Side-chain replacements in a nanobody against a SpoVG family protein

The target is a SpoVG family protein from Melioribacter roseus: MKILRMSKVQSGGKTVAFFDIQTDDGIVIKGFRLVNGANGLFLSAPNEKGKDGKFYETVILPKEMKKELEKKAVDEYNR

Starting nanobody, numbered sequentially along its chain: QVQLVESGGGLVQAGGSLRLSCAASGSTSSIYRMGWYRQAPGKQRDFLAVIYDSGTTYYADSVKGRFTISRDNAKNTAYLQMNSLKVEDTAVYYCAASVGTGDEPDYWGQGTQVTVSS

Modelled complex:
């Protein structure tokens, strides 16, 4: 799994970057974000707003994969 | 089942330096992230810095360039090196740890007071 590109955001909102990933099998998944939250930078997977007003992830990563992707994204952000 | 103990706080003159330590005990192999926070009287707790189990770091803009977070995984200890301290850095400093990628830490220390005098 690798980060294809990252677009850093300077607008002052909580989202600091957008990025897409490519799986080892070649699938491209768009719409990942890094968010500046209470616990520092955290990974936000692609999501949709439900009818109840809450956001639901449309891509669900296994916990260990999410940790690895988050660290990769933060490393990329720091470059 | 993780306990965090901060140390190294105290009184320091403006322009000075302090190094804080956060020793973790218990189920420490589960710790993914360790972070530092601070809270001044009457204010909300502010995020300062985080270090991941890989050594990756991230800093709040307010302390970038002055504070450095580090981690000794063999000792299960995180450090915060604070340089060029200002009176506005006066606060109780908290260590926190997370086992996962959630937005909130799972464990908090009791805090250590840092007072910066002019």
């Amino acid at each position: 799994m690798k980060i294809l590109r990252m677009s850093k955001v300077q607008s002052g909102g909580k989202t600091v970057a957008f990025f897409d990933i490519q799986t080892d099998d070649g699938i491209v998944i768009k719409g990942f974000r890094l968010v500046n939250g209470a616990n520092g930078l955290f990974l936000s997977a692609p999501n949709e707003k439900g009818k109840d007003g809450k956001f639901y992830e449309t891509v669900i990563l296994p916990k260990e994969m999410k940790k690895e992707l988050e660290k990769k994204a933060v490393d990329e952000y720091n470059r | 089942q993780v306990q965090l103990v901060e140390s190294g706080g105290g009184l320091v003159q403006a322009g000075g330096s302090l190094r804080l330590s956060c020793a973790a005990s218990g189920s420490t192999s589960s710790i993914y992230r360790m972070g530092w926070y601070r809270q001044a009287p009457g204010k909300q707790r502010d995020f300062l810095a985080v270090i991941y189990d890989s050594g990756t770091t991230y800093y709040a803009d307010s302390v970038k360039g002055r504070f450095t977070i580090s981690r000794d995984n063999a000792k299960n200890t995180a450090y915060l090196q604070m340089n060029s301290l200002k009176v506005e850095d006066t606060a109780v400093y908290y260590c926190a740890a997370s086992v996962g990628t959630g937005d909130e830490p799972d464990y908090w220390g009791q805090g250590t007071q840092v007072t910066v005098s002019s």

All structures and binding effects described here are predicted by computation, and none has been measured.

Round 1. What does Arg33Asp + Tyr52Gln + Glu104Leu do to the starting nanobody?

Prediction: Predicted affinity falls sharply, and no reliable pose emerges. Binder Arg33 in CDR1 originally forms a salt bridge with target Glu70, while Tyr52 in CDR2 lies against the target helix at Glu70, Lys71 and Val74. Aspartate probably turns attraction into repulsion, and glutamine lacks the ring's broad surface.

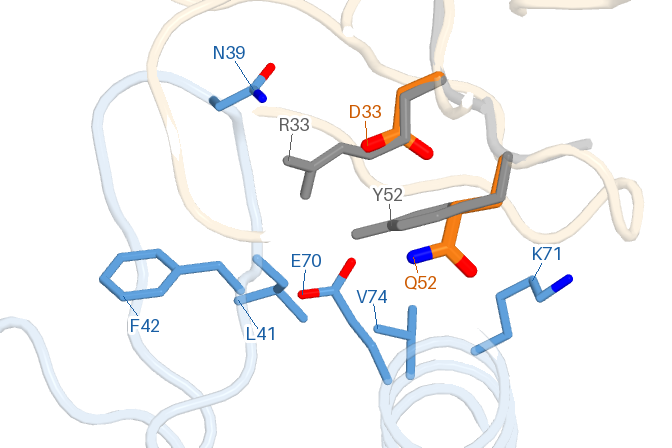
Tyr52Gln + Arg33Asp on the earlier pose near target Glu70 and Val74, with old side chains gray, new ones orange and target residues blue. Each close-up shows one of several predicted models, with close polar atoms joined by dashes; some don't hold up in repeat predictions, and the text doesn't count them.

Round 2. How does the starting design respond to Tyr52Trp + Ser54Thr + Thr101Arg?

Prediction: Predicted affinity is about the same, so the starting design stays. Binder Trp52 covers the same helix residues, exchanging a hydrogen bond to the target's Leu41 backbone for one to Glu70. In CDR3, Arg101 leaves target Lys67 and Glu70 for Lys63 and sits near the like charge of Lys66. Gains and losses may cancel.

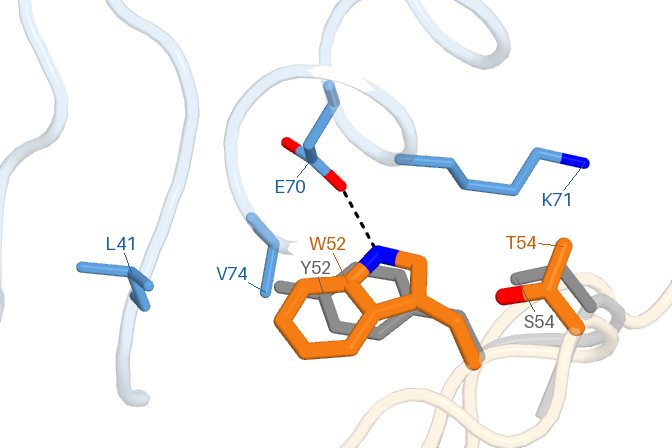
Tyr52Trp + Ser54Thr beside target Leu41, Glu70, Lys71 and Val74.

Round 3. What follows from Tyr52Met + Thr56Ser + Thr101Gly?

Prediction: Predicted affinity is much lower. Binder Met52 still meets the helix but loses the bond to target Leu41, and binder Ser56 preserves threonine's contacts. Gly101, lacking a side chain, only grazes target Lys66, Lys67 and Glu70. Losing either the ring or that CDR3 packing could be responsible.

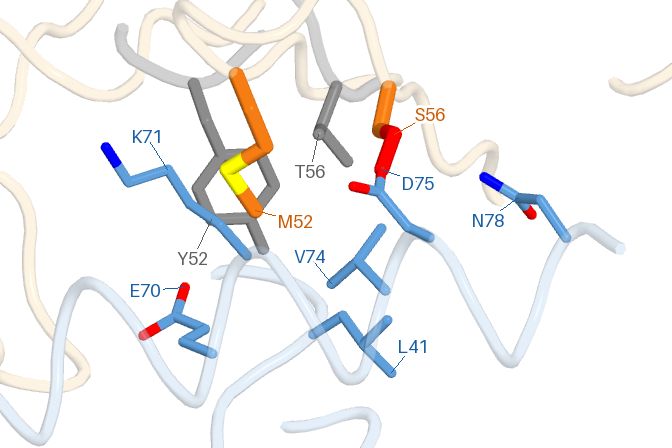
Tyr52Met + Thr56Ser near target Glu70, Lys71, Val74 and Asp75.

Round 4. How does Tyr52His + Tyr58Phe + Thr101Lys fare?

Prediction: Predicted affinity falls steeply, with no dependable pose to examine. The binder's original Tyr58 rests against target Gly40, Leu41 and Tyr77, and phenylalanine preserves its ring. Histidine offers the helix a smaller, more polar ring, and lysine brings positive charge toward target Lys66 and Lys67, but these effects cannot be separated.

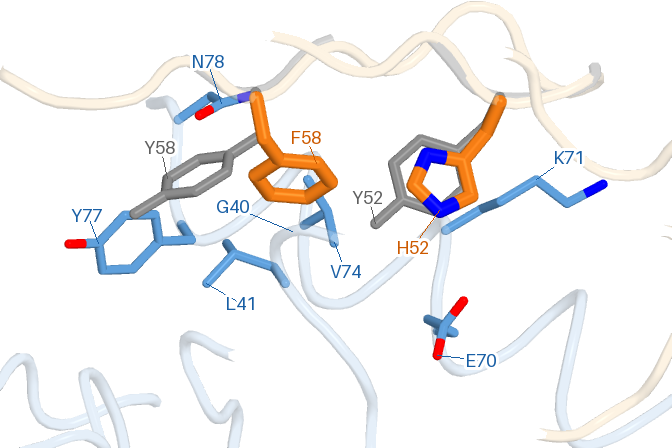
Tyr58Phe + Tyr52His on the earlier pose, near target Leu41, Val74 and Tyr77.

Round 5. What happens with Tyr32Val + Thr57Ser + Gly102Leu?

Prediction: Predicted affinity is far lower, and the binding geometry is uncertain. Binder Tyr32 in CDR1 normally lies across target Lys67, Glu70 and Lys71, hydrogen bonding to Glu70 and the Lys67 backbone. Valine has neither the reach nor the hydroxyl. Leucine might also distort CDR3 where its backbone bonds to target Asn39.

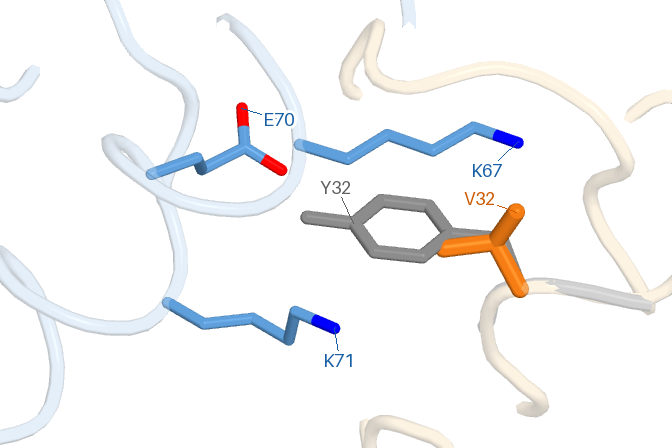
Tyr32Val on the earlier pose, facing target Lys67, Glu70 and Lys71.

Round 6. What is the effect of Tyr52Phe + Val99Leu + Thr101Gly?

Prediction: There is a large fall in predicted affinity. Binder Phe52 keeps its helix packing without the bond to target Leu41, and binder Leu99 retains a backbone bond to target Lys67. As in round 3, Gly101 gives up threonine's packing and binder Ser98 loses its bond to target Asn39, making the shared glycine a suspect.

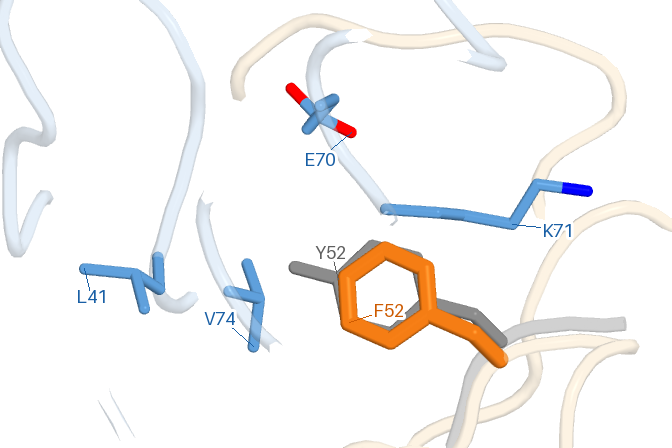
Tyr52Phe among target Leu41, Glu70, Lys71 and Val74.

Round 7. Where does Tyr32Asn + Arg33Thr + Val99Thr lead?

Prediction: Predicted affinity is much lower, and the nanobody cannot be placed with confidence. Binder Tyr32 and Arg33 both originally engage target Glu70, by a hydrogen bond and a salt bridge respectively. Their shorter, neutral replacements probably cannot maintain that grip.

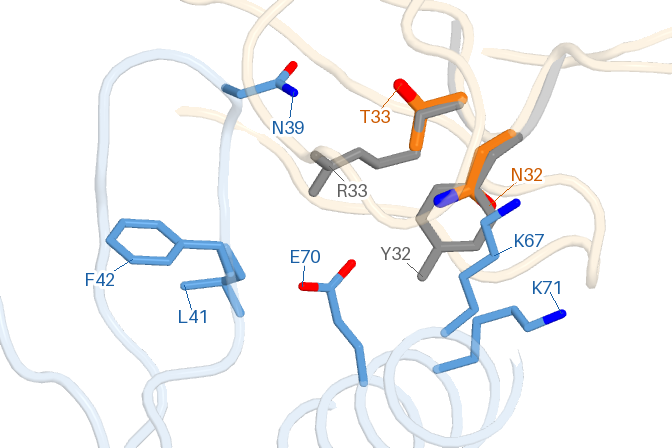
Tyr32Asn + Arg33Thr on the earlier pose, near target Asn39, Lys67 and Glu70.

Round 8. What about Arg33Tyr + Val50His + Ser54Thr?

Prediction: Predicted affinity falls a long way, leaving no trustworthy pose. Tyrosine cannot supply arginine's positive charge opposite target Glu70. Binder Val50 only brushes the target loop at Asn39 and Gly40, where a bulkier histidine might cause crowding.

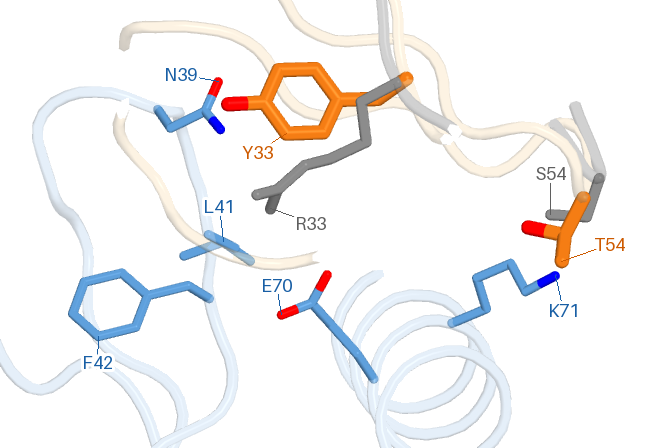
Arg33Tyr + Ser54Thr on the earlier pose, near target Asn39, Glu70 and Lys71.

Round 9. How does Tyr52Phe + Ser98Asp + Gly100Asp compare with the starting design?

Prediction: Predicted affinity rises, and all three replacements enter the best design so far. Where binder Gly100 hardly reaches target Lys67, Asp100 contacts both that lysine and target Lys63, forming a salt bridge with the latter. Binder Phe52 keeps the helix packing, while Asp98 loses serine's bond to target Asn39 and finds no lasting partner. An acid suits this lysine-rich patch and plausibly outweighs the lost hydrogen bonds, though it is not tested alone.

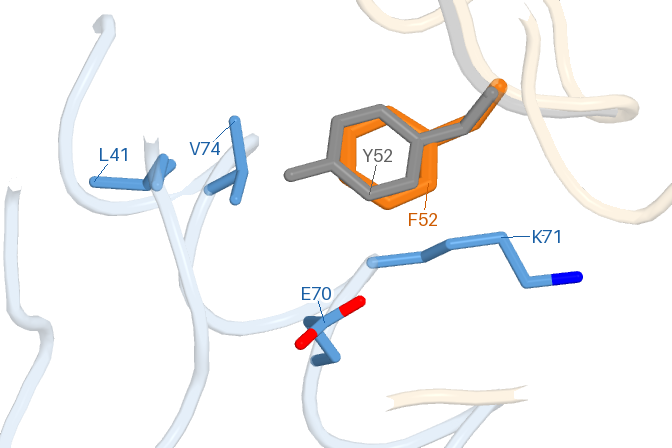
Tyr52Phe against target Leu41, Glu70, Lys71 and Val74.

Round 10. What does Tyr32Phe + Phe52Ile + Val99Pro do to this new design?

Prediction: Predicted affinity is far lower, with no convincing pose. Binder Phe32 lacks the hydroxyl for bonding to target Glu70, and Ile52 takes the binder's flat ring off the helix. Proline could also reshape CDR3 where its backbone bonds to target Lys67.

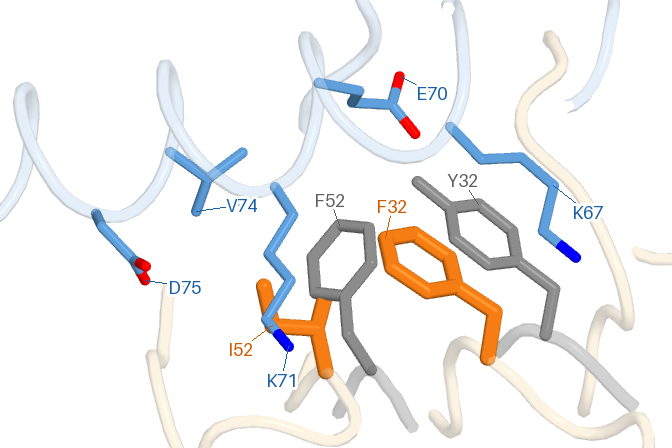
Tyr32Phe + Phe52Ile near target Lys67, Glu70, Lys71 and Val74.

Round 11. What comes of Asp53Pro + Ser54Asn + Gly102Pro?

Prediction: Predicted affinity falls heavily, and the new contacts are uncertain. Replacing binder Asp53 removes the acid that pairs with target Lys71. Binder Ser54 and Gly102 make only glancing contact beforehand, but prolines restrict the backbone and may bend both CDR2 and CDR3.

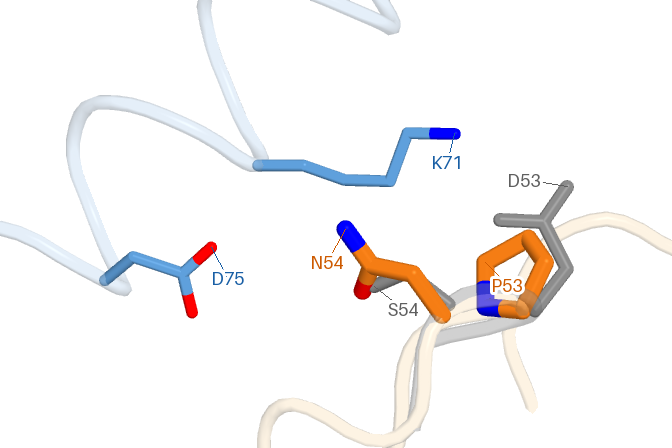
Ser54Asn + Asp53Pro on the earlier pose, beside target Lys71 and Asp75.

Round 12. How does Tyr32Glu + Thr56Arg + Gly102Met turn out?

Prediction: The variant has much lower predicted affinity and no settled pose. Binder Glu32 would put negative charge beside target Glu70. Binder Thr56 fits against target Val74 and hydrogen bonds to Asp75; arginine complements that acid in charge but may be too long for the space.

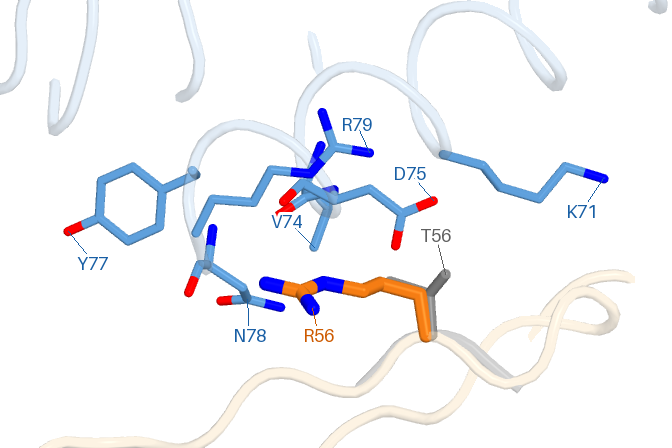
Thr56Arg on the earlier pose, near target Val74, Asp75 and Asn78.

Round 13. What results from Thr56Ser + Tyr58Phe + Val99Leu?

Prediction: Predicted affinity is higher, and this becomes the best design so far. Binder Ser56 packs less but still hydrogen bonds to target Asp75. Binder Phe58 stays against target Leu41 and Tyr77 and adds Asn36, while binder Leu99 keeps the backbone bond to target Lys67. A less polar ring may suit the Leu41 patch, although no single replacement can be credited.

With Phe52 and Leu99 now both carried forward, Thr101Gly looks still more likely to explain round 6.

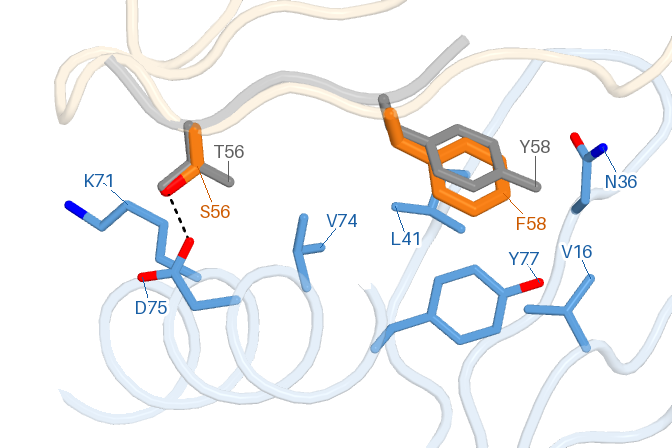
Tyr58Phe + Thr56Ser near target Asn36, Leu41, Asp75 and Tyr77.

Round 14. How does the updated design take Tyr32Gln + Ser54Gln + Thr57His?

Prediction: Predicted affinity falls greatly. Binder Gln32 still bonds to the target's Lys67 backbone but loses both packing and hydrogen bonding with Glu70. Binder Gln54 gains contact with target Lys71, and binder His57 retains the backbone bond to target Asn78. Removing the tyrosine therefore seems the likeliest cause.

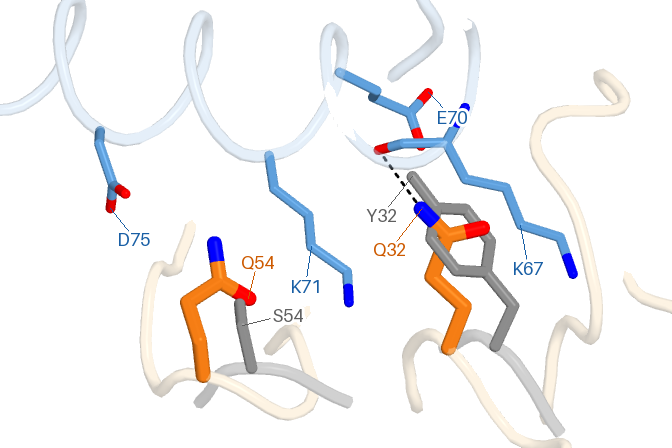
Tyr32Gln + Ser54Gln beside target Lys67, Glu70, Lys71 and Asp75.

Round 15. What changes with Ser54Asp + Leu99Ile + Pro105Ile?

Prediction: Predicted affinity is lower. Binder Asp54 leans on target Lys71 but also approaches the negative charge of target Asp75. Binder Ile105 gains packing with target Asn39 as binder Glu104 loses it, and Thr101 in the same loop trades some packing for a hydrogen bond to target Glu70. Repulsion or looser CDR3 packing could account for the decline.

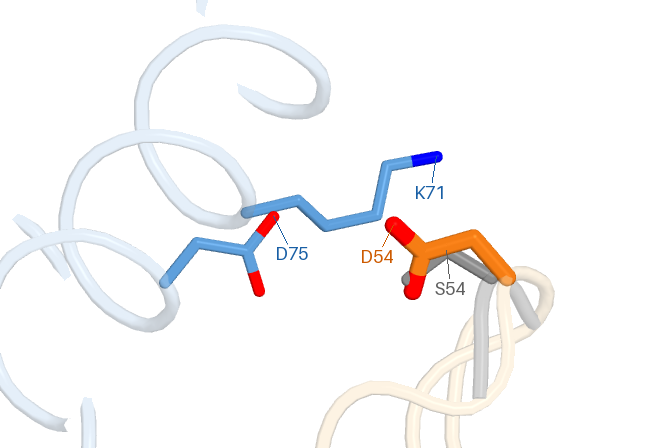
Ser54Asp near target Lys71 and Asp75.

Round 16. What does Tyr32Val + Asp100Pro + Thr101Arg bring?

Prediction: A steep fall in predicted affinity follows, without a reliable pose. The binder gives up both the ring that contacts target Glu70 and the acid that pairs with target Lys63. Arg101, tolerated in round 2, may be harder to accommodate among the target's lysines alongside these changes.

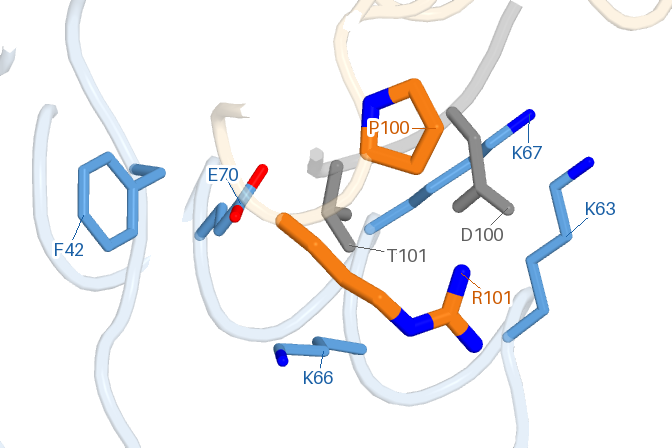
Thr101Arg + Asp100Pro near target Lys63, Lys66, Lys67 and Glu70.

Round 17. How does Phe52Leu + Asp53Thr + Gly102Pro perform?

Prediction: Predicted affinity is far lower, and the pose is unresolved. Binder Phe52 spans target Leu41, Glu70, Lys71 and Val74, a surface that leucine may cover less well. Threonine cannot reproduce the salt bridge to target Lys71, and proline may strain CDR3.

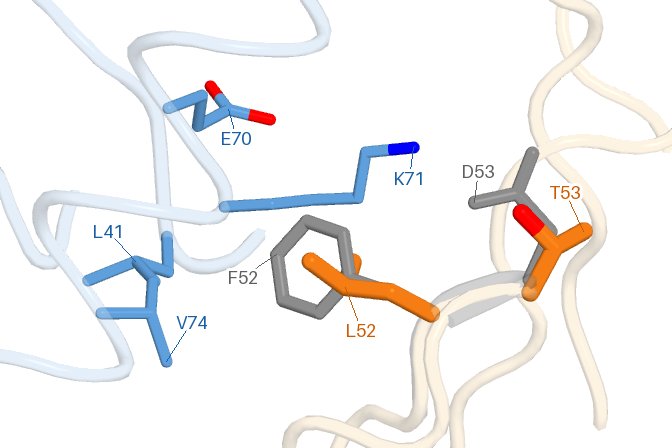
Phe52Leu + Asp53Thr on the earlier pose, near target Leu41, Lys71 and Val74.

Round 18. What is the outcome of Tyr32Ser + Thr57Val + Asp103Ser?

Prediction: Predicted affinity falls sharply, with no clear placement on the target. Serine is probably too small to replace binder Tyr32 along the helix, and shortening binder Asp103 may cost its packing against target Phe42. Binder Thr57 bonds through its backbone, so its side chain may matter less.

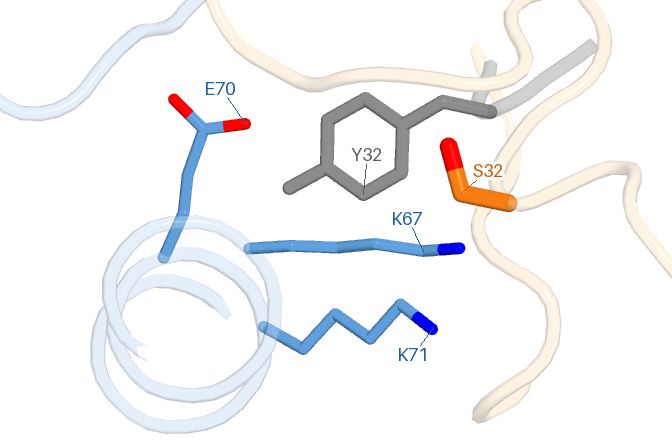
Tyr32Ser opposite target Lys67, Glu70 and Lys71.

The best design overall comes from round 13 and carries Tyr52Phe + Thr56Ser + Tyr58Phe + Ser98Asp + Val99Leu + Gly100Asp. Its predicted affinity is much higher than the starting design's, and its interface is modelled with confidence.

Final nanobody: QVQLVESGGGLVQAGGSLRLSCAASGSTSSIYRMGWYRQAPGKQRDFLAVIFDSGSTFYADSVKGRFTISRDNAKNTAYLQMNSLKVEDTAVYYCAADLDTGDEPDYWGQGTQVTVSS

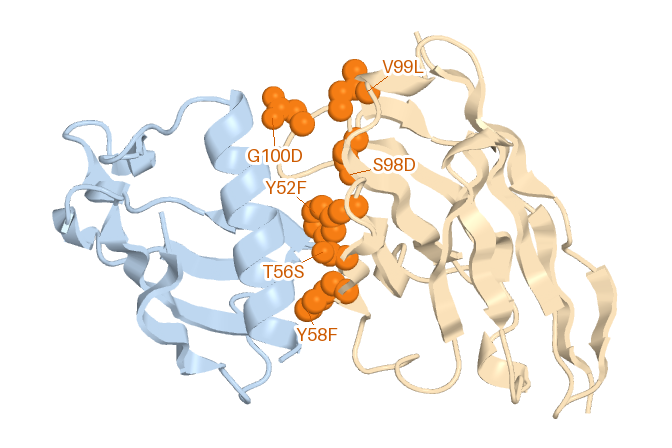
The whole final complex, with the target pale blue, the binder pale orange and side chains that differ from the start as orange spheres.

The predictions favor a binder that lays aromatic rings along the target helix and complements its charges. That means tyrosine at binder position 32, a large hydrophobic ring at 52, and phenylalanine at 58 against target Leu41 and Tyr77. Binder Arg33, Asp53 and Asp100 pair with target Glu70, Lys71 and Lys63 respectively. A small hydroxyl side chain at binder position 56 serves target Asp75, and threonine at 101 covers target Lys66, Lys67 and Glu70. Binder positions 57 and 99 bond through their backbones, while framework Tyr37, Arg45 and Phe47 hold the target loop at Asn39 and Gly40.

The predictions disfavor replacing binder Tyr32, Arg33 or Asp53, putting histidine or a nonaromatic residue at 52, and introducing an acid at 54, glycine at 101, or bulk or proline at 102. Because every round combines replacements, each of these preferences remains an inference.